The target is a DUF2442 domain-containing protein from Desulfosporosinus.

Target sequence: MIPPKVKEVVATNDYSLIVTFDNAVIKQYNMQNMIQHPRFLSLKNKALFMTVKVEMGGYGVSWDSEIDLSENELWTQGIEM

Starting antibody Fv, with heavy and light chains each numbered sequentially: VH: QVQLVQSGAEVKKPGSSVKVSCKASGGTFNKLIISWVRQAPGQGLEWMGWIGIRVGVTNYAQKFQGRVIITADESSNTAYMELNSLKSEDTAVYYCAKILRYISYGDRYGPIMVYDIWGQGTMVTVSS VL: DIVLTQTPLSLPVSLGDQASISCRSSQSLVDSDGDNKLHWYLQKPGQSPKLLIYKASNRFSGVPDRFSGSGSGTDFTLKISRVEAEDLGVYFCSQDLRPLQATFGAGTKLELK

Predicted starting complex, target first:
Amino acid sequence: MIPPKVKEVVATNDYSLIVTFDNAVIKQYNMQNMIQHPRFLSLKNKALFMTVKVEMGGYGVSWDSEIDLSENELWTQGIEM
Amino acid sequence: QVQLVQSGAEVKKPGSSVKVSCKASGGTFNKLIISWVRQAPGQGLEWMGWIGIRVGVTNYAQKFQGRVIITADESSNTAYMELNSLKSEDTAVYYCAKILRYISYGDRYGPIMVYDIWGQGTMVTVSS
Amino acid sequence: DIVLTQTPLSLPVSLGDQASISCRSSQSLVDSDGDNKLHWYLQKPGQSPKLLIYKASNRFSGVPDRFSGSGSGTDFTLKISRVEAEDLGVYFCSQDLRPLQATFGAGTKLELK
């Protein structure tokens, strides 16, 4: 019951993450409500949002050292495409 | 096997809009990711955007953001690309293409951004 | 932005010749799995493009074995061992290092002498 690791991520112009997992599943994770949350407010800067990267080992994604989402969050709350 | 059939050629005036259709058959429409790519006469290929049909999520190339709208209608198995505020440099053949999501032979990781099935293309001419 | 540079832009051949087409990337195209995210398409006159090679060296279904791809990182080559009339057209390389956001080379026209 271990969530799959993140293989790749792409940010969209409309504040979604398109996440490819190492089990070949693709999910859309909608960030529009999340960027209203104090932890993610800086991502309203679209240039920053677009810099999202897969964390080493695939255990999540991050924008800088302080803003991240786990692979479990992306897996459980993402919508399969 | 998926097939993509596009609407016919169009002649448009500058400042108008065009909406090109791309009808899919032979597969499960809502599992598709459809990309739109154009080719100006004698030029290379230029990616415009894509739509993931199941969730309706879109993404557009920066150049077209604000001018392009990509939609899909599941009842007719048809994707659409609308390009607004046309200019003469928008004269091109517009293609829809299916993104190959998985390769059954041994590539088990995520989507490959390759286009395995293409529509026949739709020539859009923008002239006064 | 990743720029793909193809050489030559035009490659005149006789039927039966070996042909070799180069694609050079401004950045490494190796992804986290070690795969080269570089692909080859052929566009025959008056037709839409067709996929030939994916991930630098893998032939797509139905592509004859006279087509082979090679290279890694920034330098890639498509070879045709014996050119046939049906191989004439424009060859494009494409990359998808950032998934779902393809870019394309300018193309190489393979044409008869």

All structures and binding effects described here are computed predictions, not measurements.

## Variant 1: light Leu100

Isoleucine goes in place of light Leu100, a CDR-L3 residue that grazes target Ile18. Predicted binding is reduced, so the starting design remains the baseline. The variant cannot be placed reliably on the target, leaving the cause unclear.

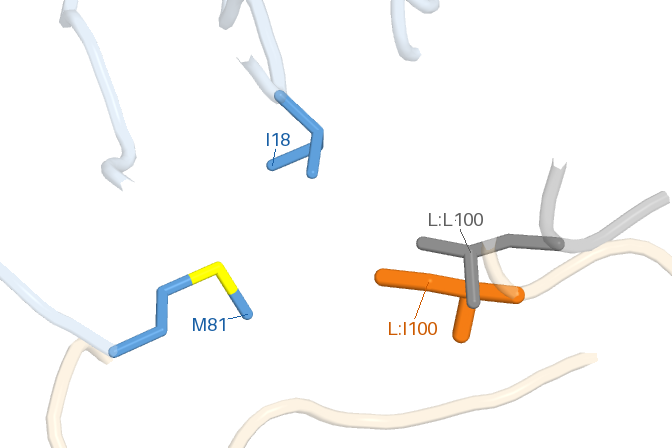
Isoleucine (orange) in place of light Leu100 (gray), with target Ile18 and Met81 in blue. Each close-up shows one of several predicted models, with close polar atoms joined by dashes; the text follows the consensus of the predictions, so the two can differ.

## Variant 2: heavy Ile33 and Val57

This variant has asparagine in place of heavy Ile33, which contacts target Met81, and isoleucine in place of heavy Val57, which rests against target Ile18, Gln28 and Met81. The calculation disfavors the pair. No dependable complex emerges, but lost hydrophobic contact or crowding could be responsible.

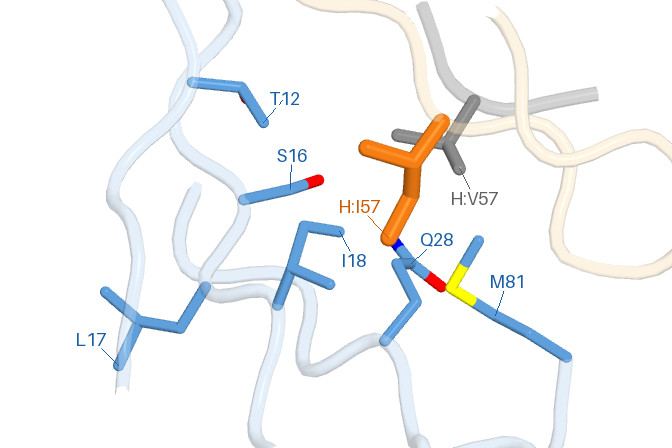
Isoleucine in place of heavy Val57, overlaid on the baseline pose near target Ile18, Gln28 and Met81.

## Variant 3: light Arg98

Phenylalanine goes in place of light Arg98, which brushes the target's helical Met50 from CDR-L3. The variant is predicted to bind more weakly. Its placement is uncertain, so contacts offer no explanation.

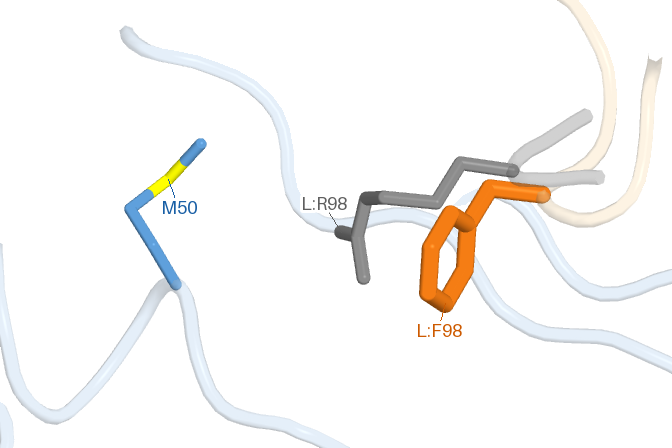
Phenylalanine in place of light Arg98, near target Met50.

## Variant 4: heavy Pro111

In CDR-H3, isoleucine goes in place of heavy Pro111, which lies against target Ile26. Predicted binding is improved, and this becomes the baseline.

The isoleucine reaches target Lys7, Thr20 and Ala24. Heavy Arg101 and Met113 now cover target Ile26, and heavy Tyr109 meets target Ala24, while light Asp33 loses its packing against target Lys7 but keeps the salt bridge. A larger aliphatic side chain and a freer backbone probably help the loop settle across the target's strands.

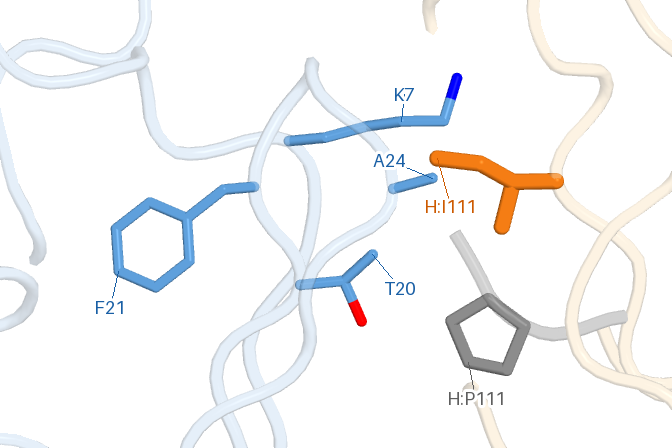
Isoleucine in place of heavy Pro111, with the old binder overlaid on the new pose near target Lys7, Thr20 and Ala24.

## Variant 5: heavy Tyr109 and Met113

Lysine goes in place of heavy Tyr109 and proline in place of heavy Met113, residues that touch target Ala24 and Ile26 respectively. Together they are predicted to diminish binding.

The lysine only skims target Lys7 and Asp22, and the proline makes no lasting contact. Heavy Arg101 leaves target Ile26, while heavy Ile111 shifts there from target Lys7. Thinner coverage of the strands may explain the loss.

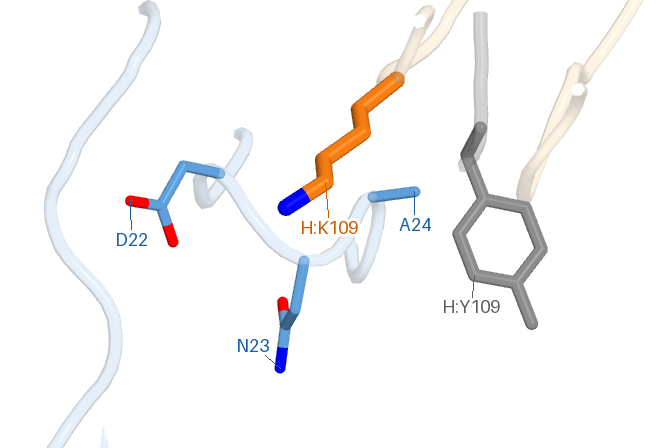
Lysine in place of heavy Tyr109, near target Asp22, Asn23 and Ala24.

## Variant 6: heavy Gly52 and Asp107

Alanine goes in place of heavy Gly52, which grazes target Met81, and asparagine in place of heavy Asp107, which has no persistent contact. Predicted binding is greatly reduced. There may be no room for the added methyl group, but without a reliable complex neither replacement can be singled out.

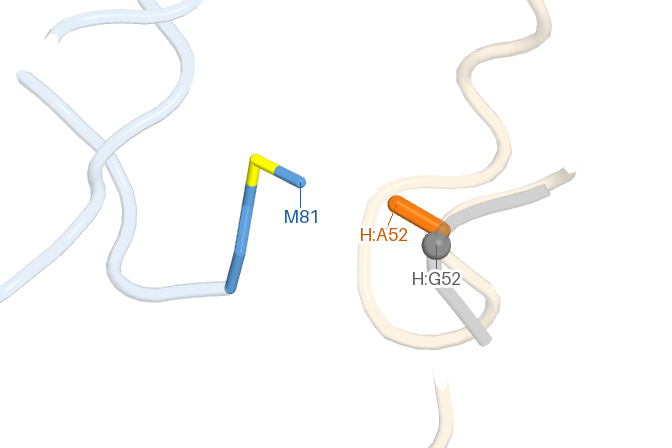
Alanine in place of heavy Gly52, near target Met81.

## Variant 7: heavy Ile33 and Ile111

Here glutamate stands in place of heavy Ile33, beside target Met81, and valine in place of heavy Ile111, against target Lys7, Thr20 and Ala24. The calculation strongly disfavors the variant. Its binding geometry is unresolved, though a charge beside methionine and a shorter reach from CDR-H3 could both be costly.

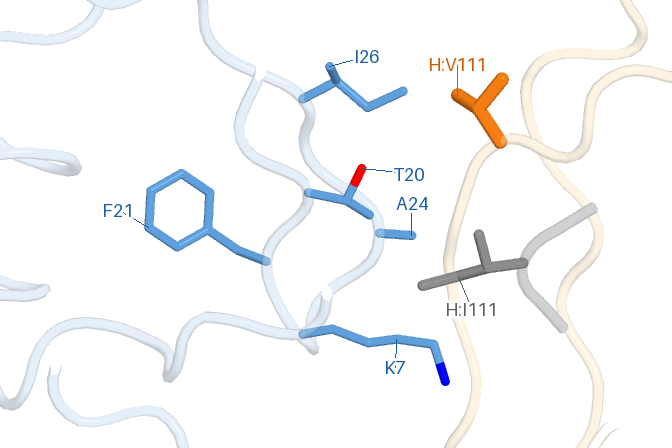
Valine in place of heavy Ile111, overlaid on the baseline pose near target Lys7, Thr20 and Ala24.

## Variant 8: light Asp33 and Pro99

Phenylalanine goes in place of light Asp33, the salt-bridge partner of target Lys7, and serine in place of light Pro99, which contacts target Glu8. The pair is predicted to be highly deleterious. No trustworthy pose results, but removing both an ion pair and a loop-stiffening ring is a plausible cause.

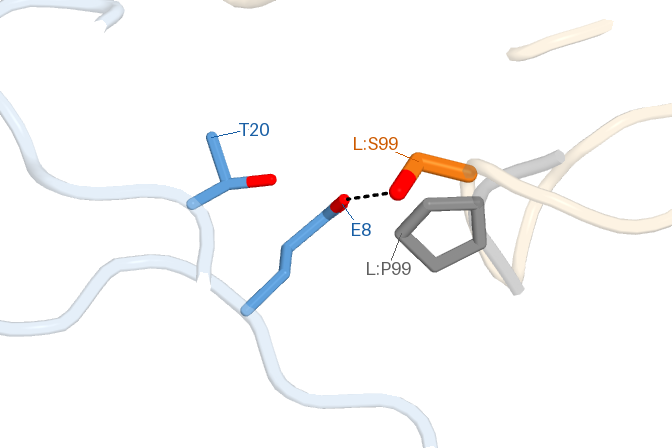
Serine in place of light Pro99, near target Glu8 and Thr20.

## Variant 9: heavy Val57

Proline goes in place of heavy Val57, the CDR-H2 residue against target Ile18, Gln28 and Met81. This variant is predicted to bind far more weakly. It finds no well-defined position, perhaps because proline distorts the local backbone.

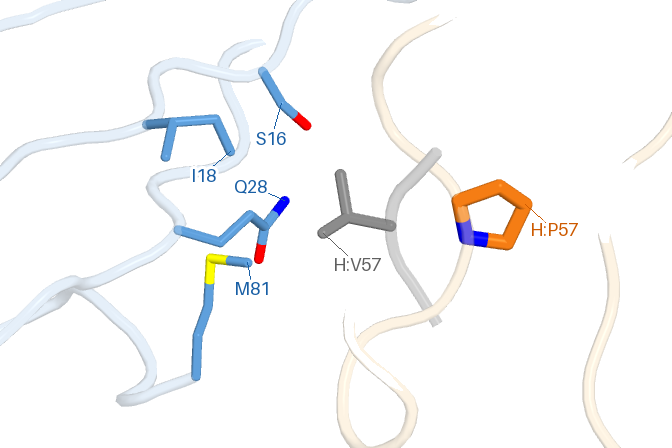
Proline in place of heavy Val57, overlaid on the baseline pose near target Ile18, Gln28 and Met81.

## Variant 10: heavy Tyr109 and light Leu100

Lysine in place of heavy Tyr109, which contacts target Ala24, is combined with phenylalanine in place of light Leu100, which grazes target Ile18. Predicted binding is greatly improved, and both enter the baseline.

The lysine keeps the contact with target Ala24, while the phenylalanine spans target Ile18 and Ile26. The ring probably covers this hydrophobic patch better than leucine or isoleucine can, although neither replacement is tested alone.

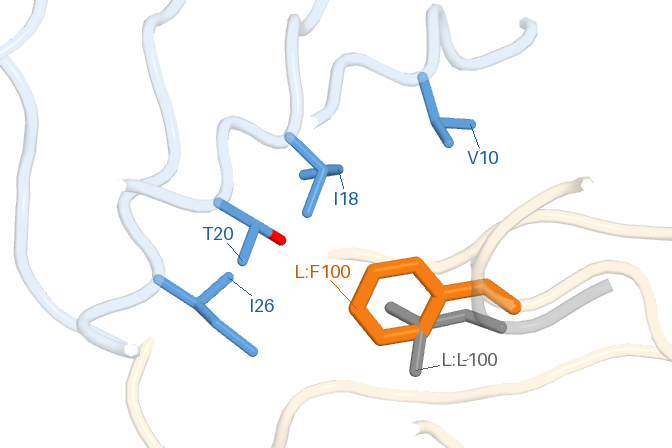
Phenylalanine in place of light Leu100, near target Val10, Ile18, Thr20 and Ile26.

## Variant 11: heavy Met113 and light Val30

Proline goes in place of heavy Met113, which touches target Ile26, and leucine in place of light Val30, which has no stable contact. Predicted binding is reduced.

Neither new residue engages the target. Heavy Arg101 loses target Ile26 and heavy Lys109 loses target Ala24, suggesting a disturbed CDR-H3.

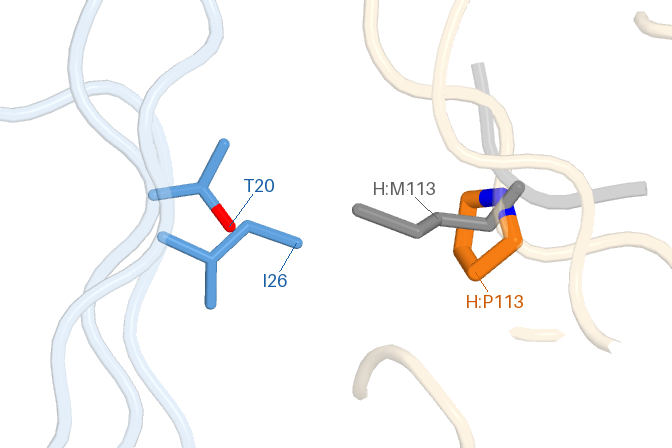
Proline in place of heavy Met113, near target Thr20 and Ile26.

## Variant 12: heavy Met113

Proline in place of heavy Met113, the neighbor of target Ile26, is now the only replacement. It is predicted to be deleterious.

That contact disappears, as do those of heavy Lys109 with target Ala24 and heavy Ile111 with target Lys7. Proline alone therefore carries a cost, probably by constraining the loop, and may account for variants 5 and 11 too.

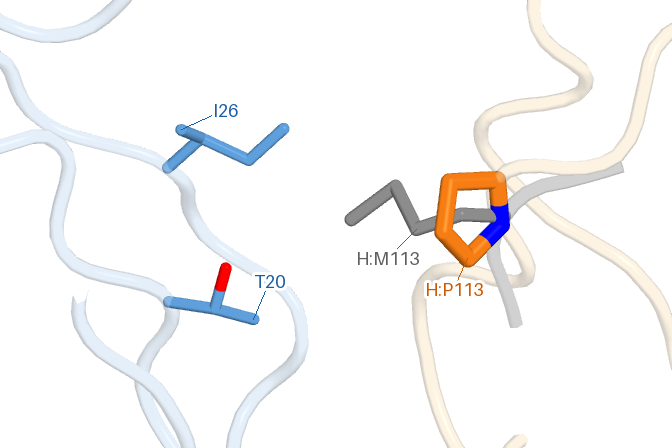
Proline in place of heavy Met113, with target Thr20 and Ile26.

## Variant 13: heavy Ile111 and light Pro99

Glycine goes in place of heavy Ile111, currently against target Lys7, Thr20, Asp22 and Ala24, and isoleucine in place of light Pro99, against target Glu8 and Val10. The calculation disfavors the combination.

Light Ile99 keeps the proline's contacts, adds target Ile18 and Ile26, and hydrogen-bonds through its backbone to target Glu8. The glycine, however, merely brushes target Ala24, which heavy Tyr102 and Lys109 also release. The CDR-H3 losses apparently outweigh the light chain's gains.

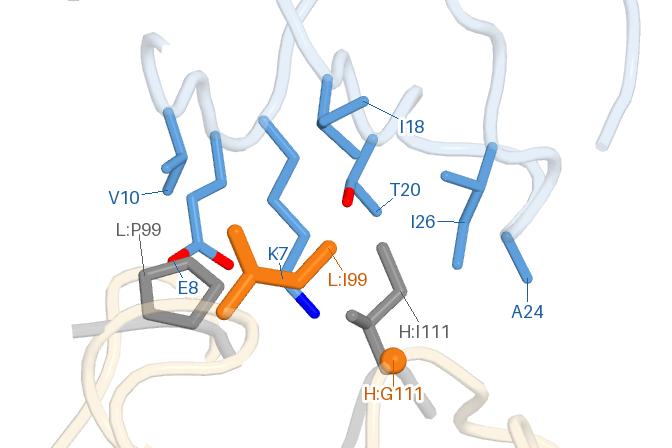
Isoleucine in place of light Pro99 and glycine in place of heavy Ile111, near target Lys7, Glu8, Ile18, Ala24 and Ile26.

## Variant 14: heavy Val55 and light Phe100

Glutamate goes in place of heavy Val55, which contacts target Gln28, Ile79 and Met81, and leucine in place of light Phe100, which covers target Ile18 and Ile26. Predicted binding is sharply reduced. The complex is too uncertain to read, but both losing the ring and putting a carboxylate on a largely nonpolar patch near target Glu80 could contribute.

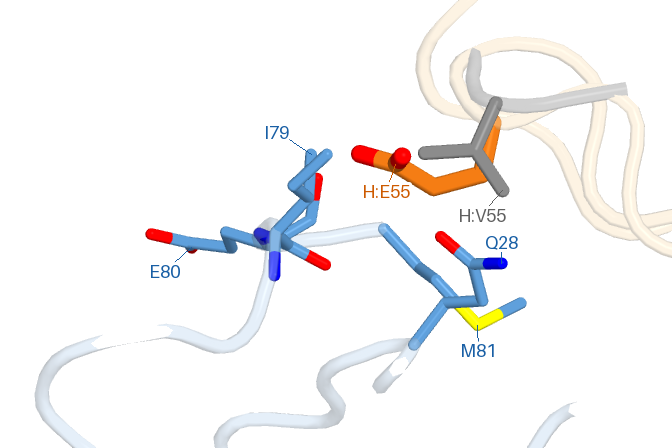
Glutamate in place of heavy Val55, overlaid on the baseline pose near target Gln28, Ile79, Glu80 and Met81.

## Variant 15: heavy Asn30 and Met113

Serine goes in place of heavy Asn30, which makes no sustained contact, and asparagine in place of heavy Met113, against target Ile26. The pair is predicted to boost binding and joins the baseline.

Heavy Asn113 hydrogen-bonds to target Glu8, while the serine stays unengaged. Heavy Asn59 and Tyr60 gain hydrogen bonds to target Asn13, as heavy Arg54 and Arg101 lose theirs to the backbone of target Glu80 and Met81. Unlike proline, asparagine supplies a new interaction for the one it removes, a likely benefit, though the serine may also matter.

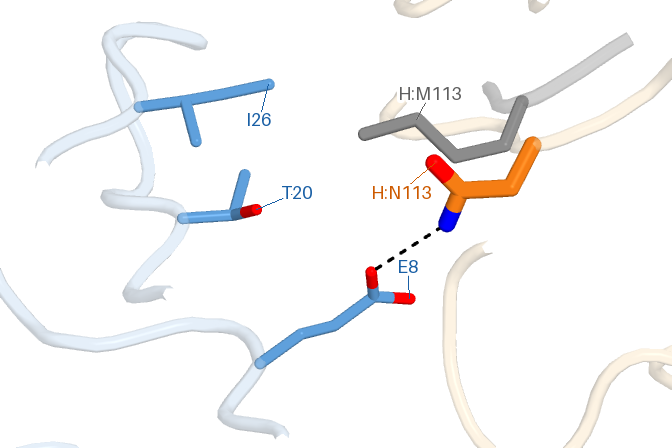
Asparagine in place of heavy Met113, near target Glu8, Thr20 and Ile26.

## Variant 16: heavy Val55 and Gly110

Asparagine goes in place of heavy Val55, now against target Gln28 and Met81, and valine in place of heavy Gly110, which has no regular contact. The variant is predicted to bind more tightly and becomes the baseline.

Heavy Asn55 hydrogen-bonds to target Gln28 while still touching target Met81, so a neutral amide seems to suit this mixed surface. Heavy Arg101 gains a hydrogen bond to the backbone of target Ala24, and heavy Ile33 loses target Met81. The valine has no steady partner but might help by shaping CDR-H3.

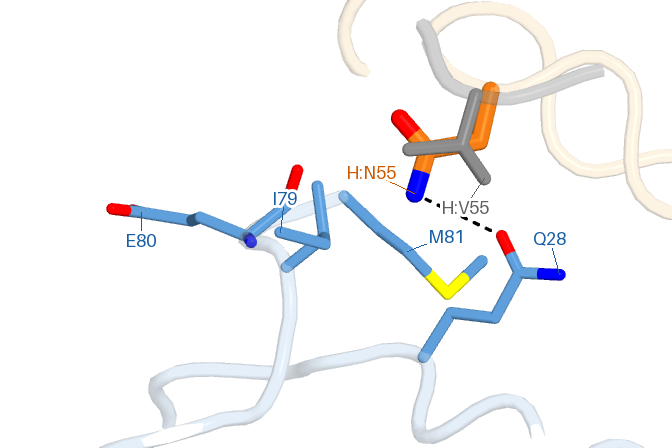
Asparagine in place of heavy Val55, near target Gln28, Ile79, Glu80 and Met81.

## The resulting design

Variant 16 is the best overall and is predicted to bind far more tightly than the start, with a confidently modelled interface. It carries heavy Ser30, Asn55, Lys109, Val110, Ile111 and Asn113, plus light Phe100.

Final sequence: VH: QVQLVQSGAEVKKPGSSVKVSCKASGGTFSKLIISWVRQAPGQGLEWMGWIGIRNGVTNYAQKFQGRVIITADESSNTAYMELNSLKSEDTAVYYCAKILRYISYGDRKVIINVYDIWGQGTMVTVSS VL: DIVLTQTPLSLPVSLGDQASISCRSSQSLVDSDGDNKLHWYLQKPGQSPKLLIYKASNRFSGVPDRFSGSGSGTDFTLKISRVEAEDLGVYFCSQDLRPFQATFGAGTKLELK

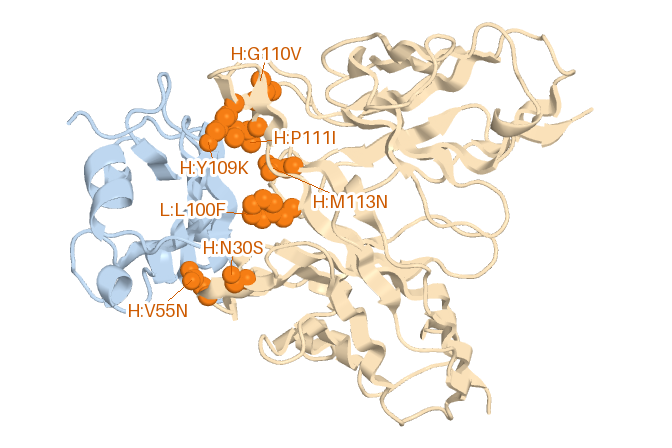
The final complex, with the target pale blue, the binder pale orange and side chains that differ from the start as orange spheres.

## What this target wants

The predictions favor hydrophobic coverage of the target's strands: isoleucine at heavy 111 over target Lys7, Thr20 and Ala24, an aromatic ring at light 100 over target Ile18 and Ile26, and valine at heavy 57 against target Ile18, Gln28 and Met81. Heavy Trp50 and Arg101 add to this cover but are never varied. Among the retained replacements, only heavy Ile111 is tested on its own.

Around that core, the favored designs match the target's polar groups. Neutral amides at heavy 55 and 113 pair with target Gln28 and Glu8, while light Asp33 and Lys37 form salt bridges with target Lys7 and Glu8.

The calculation disfavors proline at heavy 57 or 113, isoleucine at light 100 and phenylalanine at light 98. With less certainty, because they come from paired replacements, the predictions also argue against shrinking heavy Ile111, enlarging heavy Gly52, making heavy 33 polar, putting an acid at heavy 55 or giving up the salt bridge from light Asp33.